Interviewer: What is the target?

Designer: A DinB-like domain-containing protein from a candidate bacterial phylum, possibly just one domain of it. The site combines helical residues with several loops.

Interviewer: The binder is a nanobody, and both chains are numbered sequentially, without an antibody numbering scheme.

Target: MNFQERVIQMTSRNMEDLFRSARAVPKDKLEWKPVNNGRSALDQLQECAQAPTWFLSMLETRKPPQFDKDLMEKARAERATWKTIDECENVCRKNSERLFEVIKKFPDKDLDVKIALPFGKGMVMSMADIAMAHYWNTTYHLGQINFIQTLYGDLEMH

Starting binder: QVQLVESGGGLVQPGGSLRLSCAASRSIAGALFIGWYRQAPGKERESVASHLRGGPLEYADSVKGRFTISRDNAKNTVYLQMNSLKPEDTAVYYCTTMGRTLAEISWGQGTQVTVSS

Predicted structure:
């Protein structure tokens, strides 16, 4: 199993874990925002559903994305339309399939190509890092959603 | 989403000073990145001063020694102190922060700085 196949397998497992865990969040807690943190479980699922399109673009262009205000607002408005866990999962699966097609075909020789994100000189990512980014993002948000569950008293493993 | 509002811009003579403020709608103590960018008419937006958590303060070569980024976490405010201002510093200055993920990037609406005799 090469790097590309391994990333796809691990990321697919994370997506299953993410949406299984998210389904334990009751409807009345889906948009609940923890004190001081400001992001609901739904907000985080919307991000996970959209983020594969960001990573796909970076892999295809080998350039950093544009982080201007208008682009960020449009992206946020688009993902805010996905109001249910099922919608987020359907979008996530669709976008991830497209991302996985690009990762699967990504040349080994280009995995070490690097780009600088526009956040200071220390934020440099390789194409391999970007190929793994959906795995890292889903892992992070799974942990956040599990923590939100503990904040409203759900201590079960899901 | 963190809302950011810049203030403190204006018209100043060459050699003068300004302090820009960026008020955040909630805590910025946990921000992974804080920064000031500027865009002059007909030019691309450029980084002016920034801080990525765990790293040093970063400055564009054109402003080193003249500009200082700082923050007051108690006031949820990021500052840019601009000294020895030059006409080429004329631009709209934007504040940005990044939380823990790329979706947590916020931009202010900008404040105009004009350096003219």
């Amino acid at each position: 199993m090469n790097f590309q196949e391994r990333v796809i397998q691990m990321t697919s497992r994370n997506m299953e874990d993410l949406f299984r865990s998210a389904r334990a969040v009751p409807k009345d807690k889906l948009e609940w925002k923890p004190v001081n943190n400001g992001r609901s479980a739904l907000d985080q699922l919307q991000e996970c559903a959209q983020a594969p399109t960001w990573f796909l673009s970076m892999l295809e262009t080998r350039k950093p994305p544009q982080f201007d205000k208008d682009l960020m607002e449009k992206a946020r408005a688009e993902r805010a339309t996905w109001k249910t866990i099922d919608e987020c999962e359907n979008v996530c699966r669709k976008n991830s399939e497209r991302l996985f097609e690009v990762i699967k075909k990504f040349p080994d020789k280009d995995l070490d190509v690097k780009i600088a994100l526009p956040f200071g000189k220390g934020m440099v990512m390789s194409m391999a890092d970007i190929a793994m980014a959906h795995y890292w993002n889903t892992t992070y948000h799974l942990g956040q959603i599990n923590f939100i569950q503990t904040l409203y008293g759900d201590l079960e493993m899901h | 989403q963190v809302q950011l509002v810049e203030s403190g811009g204006g018209l100043v003579q060459p050699g003068g000073s300004l302090r820009l403020s960026c008020a955040a709608s909630r805590s910025i103590a946990g921000a992974l990145f804080i920064g000031w960018y500027r865009q002059a008419p007909g030019k691309e937006r450029e980084s002016v001063a920034s801080h990525l958590r765990g790293g040093p303060l970063e400055y564009a070569d054109s402003v080193k020694g003249r500009f200082t980024i700082s923050r007051d976490n108690a006031k949820n405010t990021v500052y840019l102190q601009m000294n020895s201002l030059k006409p080429e510093d004329t631009a709209v200055y934007y504040c940005t922060t990044m939380g823990r993920t790329l979706a947590e990037i916020s931009w202010g609406q900008g404040t105009q700085v004009t350096v003219s005799s």

How do they meet?

Designer: The binder's CDR3 lies against target helix residues E47, W54 and Y140, while all three CDRs reach the target loop from P118 to M123. Every structure and binding verdict here is computed, and none has been checked by experiment. Each round mutates the incumbent, the best design so far, and is compared with it.

Interviewer: What does F33V/L102F do in round one?

Designer: It is disfavored by the calculation. In CDR1, the smaller V33 still touches target F119. In CDR3, F102 keeps target W54 and trades F67 for F55, M58 and L117. Those contacts don't show which mutation costs more. The starting design stays.

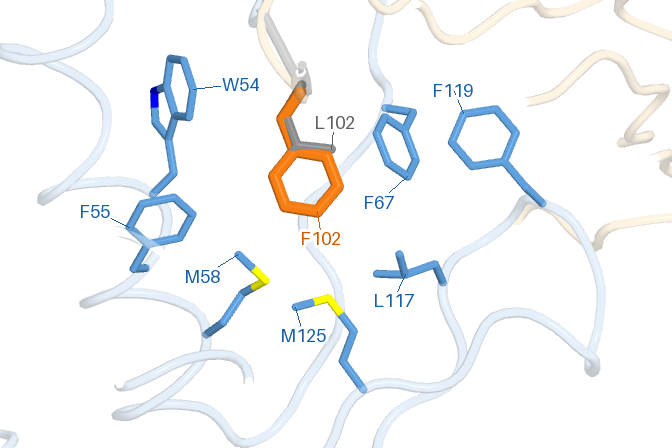
L102F near target W54, F55, M58 and F67, with the old side chain gray, the new one orange and target residues blue. These views use one predicted model apiece and draw its polar contacts as dashes; the text goes by what most predictions agree on, which may be fewer bonds.

Interviewer: And M98I/R100W/I105S, all in CDR3?

Designer: That is far less likely to bind, by the model, and no reliable pose emerges. Binder M98 ordinarily rests on target F119 and M123, R100 on Y140, and I105 on F67, M72 and F119. Serine may be too small and polar for that last, greasy patch, but the three mutations can't be separated.

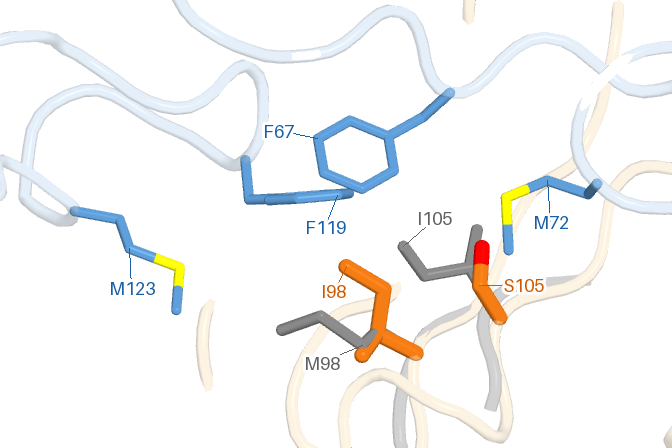
I105S and M98I overlaid on the earlier pose, near target F67, M72, F119 and M123.

Interviewer: How does S50L/L52K fare in CDR2?

Designer: It is predicted to impair binding severely, leaving the nanobody's placement uncertain. In the incumbent, S50 just grazes target G120 and L52 lies against G122. Glycines expose the target backbone, which may accommodate neither extra bulk nor a charge.

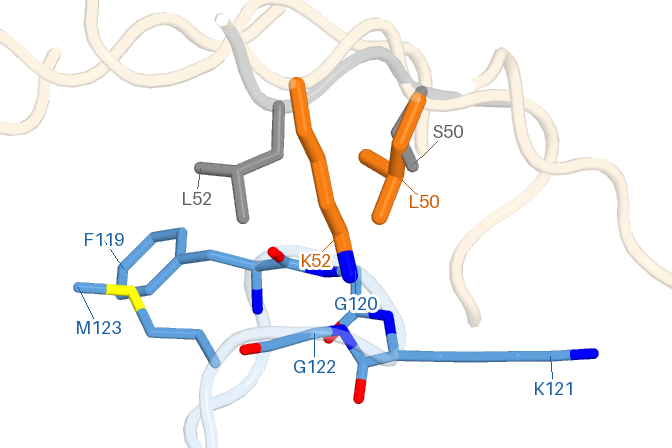
L52K and S50L overlaid on the earlier pose, beside target F119 to M123.

Interviewer: Round four is R53I/M98L.

Designer: The pair is predicted to destabilize the complex. Position 53 in CDR2 has no lasting target contact either way. L98 keeps target F119 but loses M123, perhaps because branched leucine reaches less far than methionine. The binder's framework W107 also loses its hydrogen bond to the target's F67 backbone.

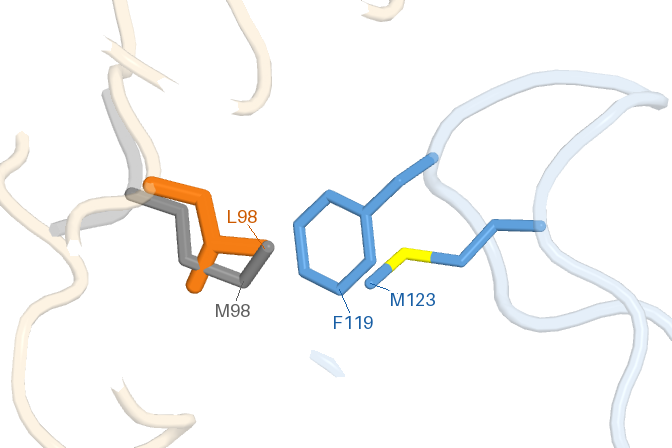
M98L with target F119 and M123.

Interviewer: What about F33L/T101Y?

Designer: Strongly disfavored by the calculation, with no dependable pose. Binder T101 normally hydrogen-bonds to target E47 and sits against Y140, where a tyrosine might not fit. Removing the F33 ring from target F119 could also contribute.

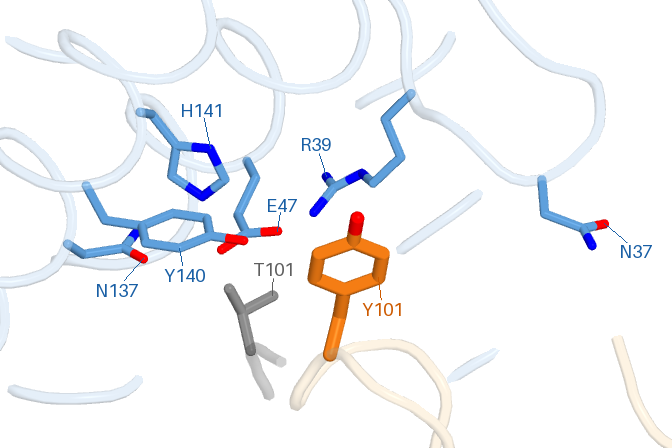
T101Y among target R39, E47, N137, Y140 and H141.

Interviewer: Round six brings S50R/I105Q.

Designer: The model makes binding much less likely and settles on no arrangement. Arginine adds bulk and charge at a position beside target G120, while glutamine offers an amide to the hydrophobic F67, M72 and F119. Either mismatch could be responsible.

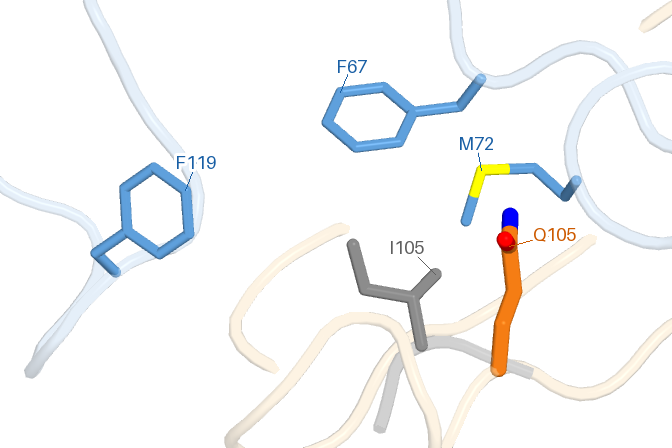
I105Q with target F67, M72 and F119.

Interviewer: What comes of A29S/L52I/A103S?

Designer: A large predicted loss of stability, and no trustworthy pose. In the incumbent, A29 in CDR1 has no steady partner, L52 touches target G122, and A103 touches E47. These are modest chemical changes, and the contacts don't explain so large an effect.

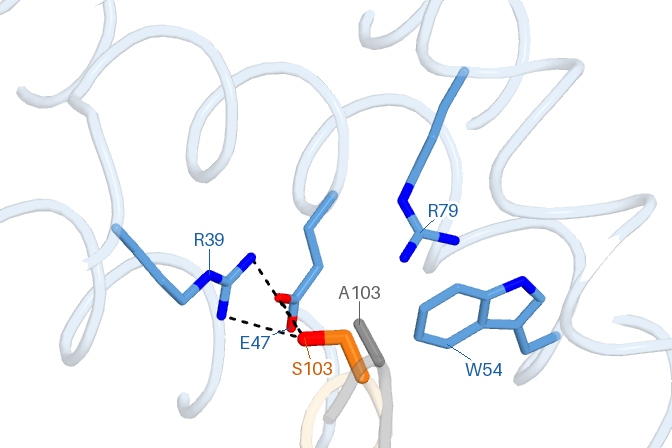
A103S near target R39, E47, W54 and R79.

Interviewer: And F33Y/S50Q/R100T?

Designer: Binding is predicted to be badly impaired, and the docking is unresolved. Position 33 gains a hydroxyl near target F119, position 50 grows beside G120, and position 100 loses the long side chain that lies on Y140. Any of these might disturb the fit.

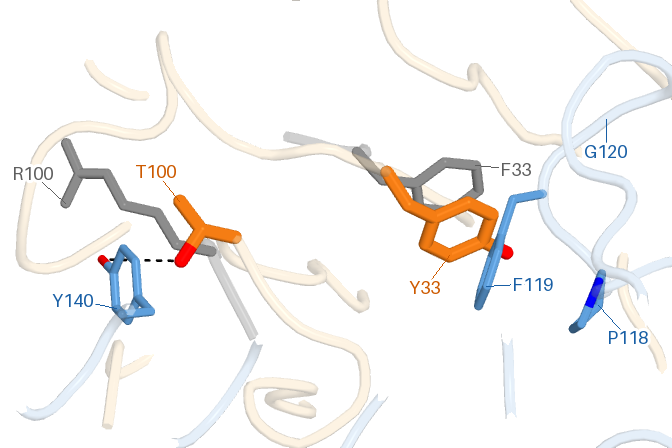
F33Y and R100T with target P118, F119, G120 and Y140.

Interviewer: Round nine pairs E58Y/L102F.

Designer: The calculation heavily disfavors it and yields no reliable pose. Binder E58 in CDR2 normally rests against target K121, and tyrosine removes a complementary charge. F102 still docks in round one, which casts some suspicion on Y58 without isolating it.

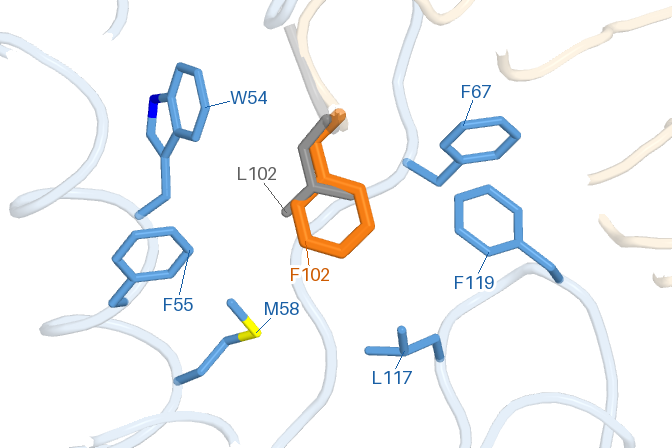
L102F near target W54, F55, M58, F67, L117 and F119.

Interviewer: What happens with R26K/L52V?

Designer: It is far less likely to bind, by the model, with no clear placement. R26 in CDR1 hydrogen-bonds to the target's N37 backbone, and L52 meets G122. Both replacements are shorter and may not reach, though that is only an inference.

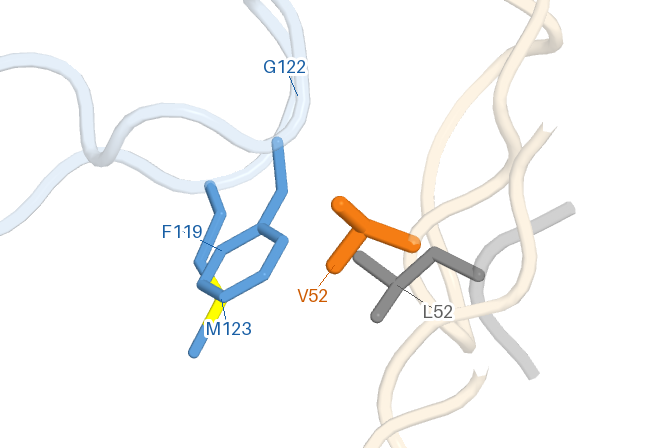
L52V beside target F119, G122 and M123.

Interviewer: And F33D/L102A?

Designer: The complex is predicted to be greatly destabilized, and no credible pose remains. Aspartate puts a charge where a ring meets target F119, and alanine removes most of the side chain covering W54 and F67. Both probably sacrifice hydrophobic packing. The starting design is still the incumbent.

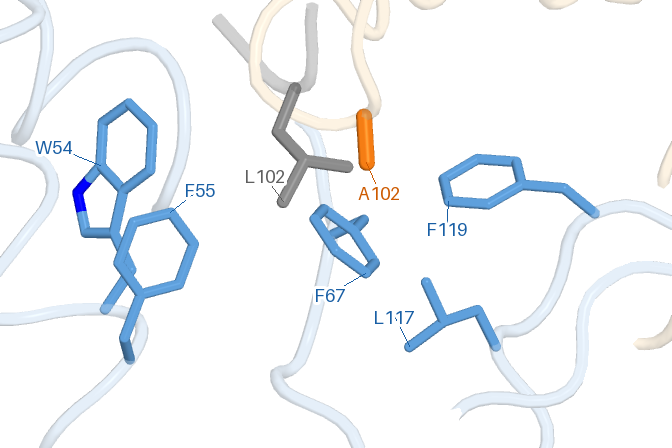
L102A overlaid on the earlier pose, near target W54, F55, F67, L117 and F119.

Interviewer: Round twelve is A103L/E104D.

Designer: This is predicted to improve binding, and it becomes the incumbent. Where alanine touches only target E47, L103 also reaches A51 and W54, plausibly filling space along the helix. The shorter D104 keeps the salt bridge to target R39 and now packs against it. Binder R26 also settles against N37 and R39, despite sharing the latter's charge. The two mutations share the credit.

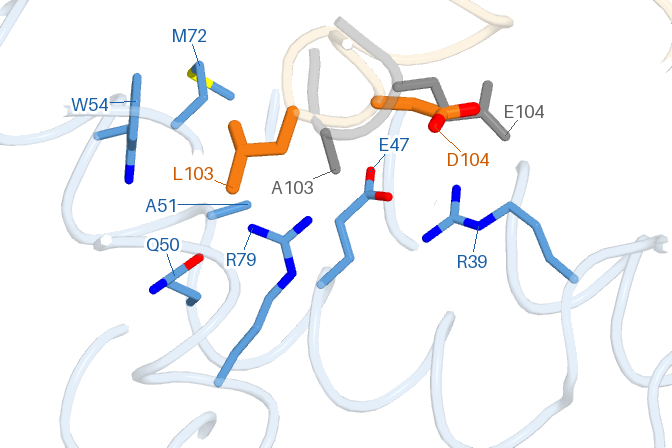
A103L and E104D with target R39, E47, Q50, A51 and W54.

Interviewer: What does S50N/E58P/L103F do on that background?

Designer: It is strongly disfavored by the calculation, and the pose becomes uncertain. S50 has no steady contact in this incumbent, but E58 hydrogen-bonds to the target's K121 backbone, and proline has no polar side chain to offer. F103 might also crowd A51 and W54.

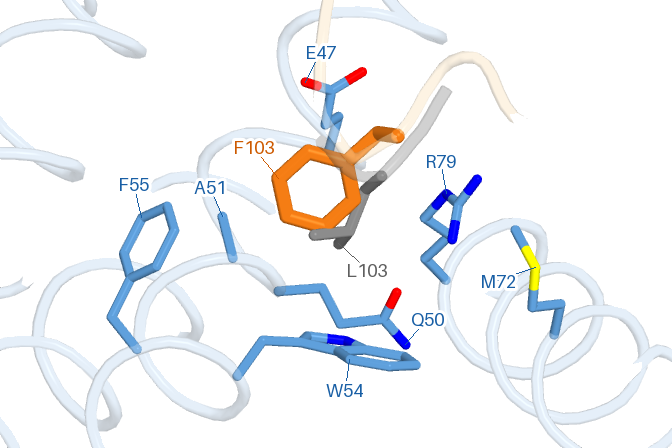
L103F near target E47, Q50, A51 and W54.

Interviewer: How about M98K/I105V?

Designer: The pair is predicted to stabilize the complex, so both are carried forward. K98 retains target F119 and M123, presumably through a long, unbranched chain like methionine's. V105 is smaller than isoleucine but still hydrophobic, and keeps F67, M72 and F119. Binder L102 gains packing on W54 and F55, and W107 on M72, while Q1 loses its packing on R76. The gain may come from that resettling.

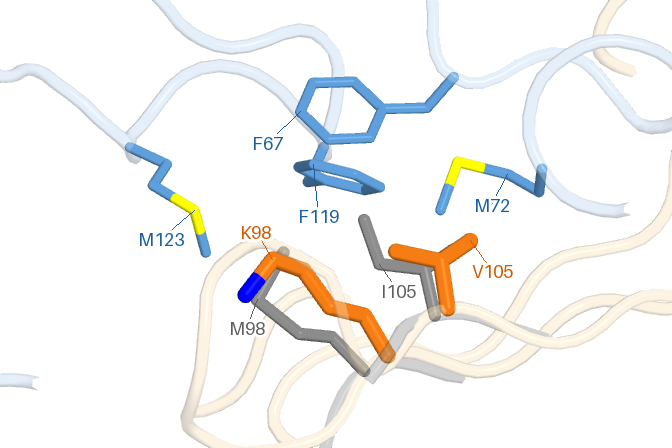
I105V and M98K with target F67, M72, F119 and M123.

Interviewer: And L32Q/F33Q in CDR1?

Designer: The model rates binding much less likely, so the incumbent stands. Q32 only brushes target M123, which leucine packs against. Q33 still meets F119 and adds a hydrogen bond to the G120 backbone. Elsewhere, binder Q1 and T101 gain packing, but L52 loses target G122, L102 loses W54 and V105 loses M72. The new polar contact apparently can't offset the lost hydrophobic ones.

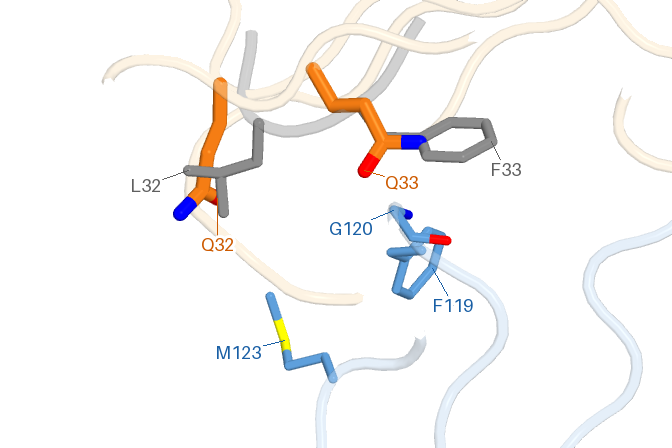
F33Q and L32Q with target F119, G120 and M123.

Interviewer: Round sixteen is R100Y/T101S/L102F.

Designer: It is favored by the calculation and becomes the incumbent. Y100 keeps target Y140 and adds W136. S101 retains E47 and Y140, adding a hydrogen bond to R39 and packing on H141. F102 adds M58 to W54, F55 and F67, and its backbone hydrogen-bonds to E47 and N137. The L103 backbone bonds to E47 too. Since F102 also appears in two disfavored variants, its value probably depends on the accompanying residues.

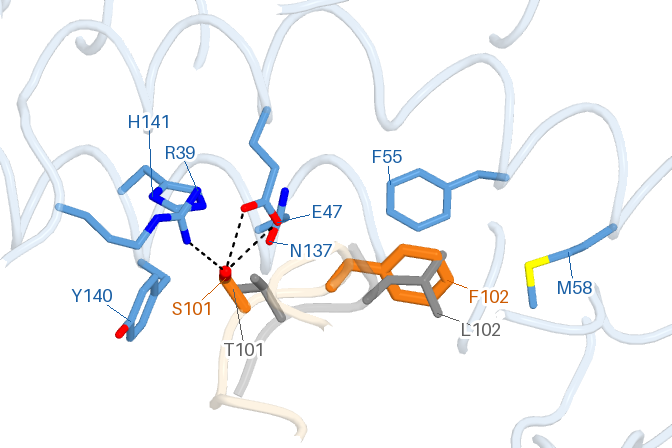
L102F and T101S with target R39, E47, F55, M58, N137, Y140 and H141.

Interviewer: Which design is best overall?

Designer: That one, carrying M98K/R100Y/T101S/L102F/A103L/E104D/I105V, all in CDR3. Its modelled interface is confident, and it is far more likely to bind than the start, by the model.

Final binder: QVQLVESGGGLVQPGGSLRLSCAASRSIAGALFIGWYRQAPGKERESVASHLRGGPLEYADSVKGRFTISRDNAKNTVYLQMNSLKPEDTAVYYCTTKGYSFLDVSWGQGTQVTVSS

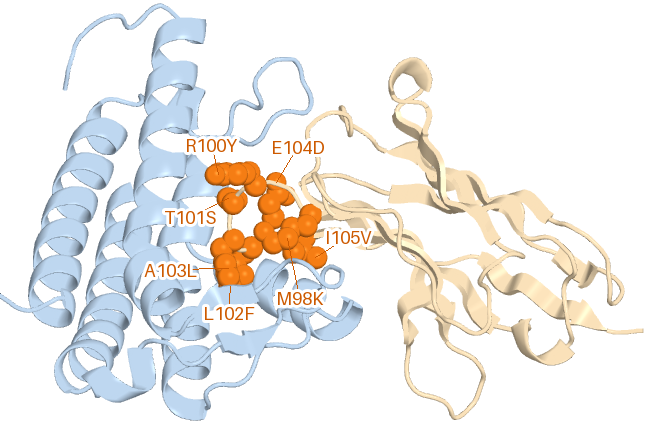
The final complex, with the target pale blue, the binder pale orange and the changed side chains as orange spheres.

Interviewer: So what does this target want from a binder?

Designer: The predictions favor a CDR3 with hydrophobic side chains at 102, 103 and 105, covering target A51, W54, F55, M58, F67, M72 and F119. They favor a long, unbranched residue at 98 across F119 and M123, and tyrosine at 100 against W136 and Y140. A small hydroxyl side chain at 101 and an acid at 104 suit target E47 and R39, with the CDR3 backbone adding hydrogen bonds.

Outside CDR3, they favor keeping binder L32, F33, L52 and E58 against the target's F119 to M123 loop, with framework Y37 and W107 bonded to the target's P118 and F67 backbones. Disfavored variants include those with polar residues at 32, 33 or 105, alanine at 102, rings at 101 or 103, or anything larger than serine at 50. Every mutation comes with others, so these preferences rest on combinations.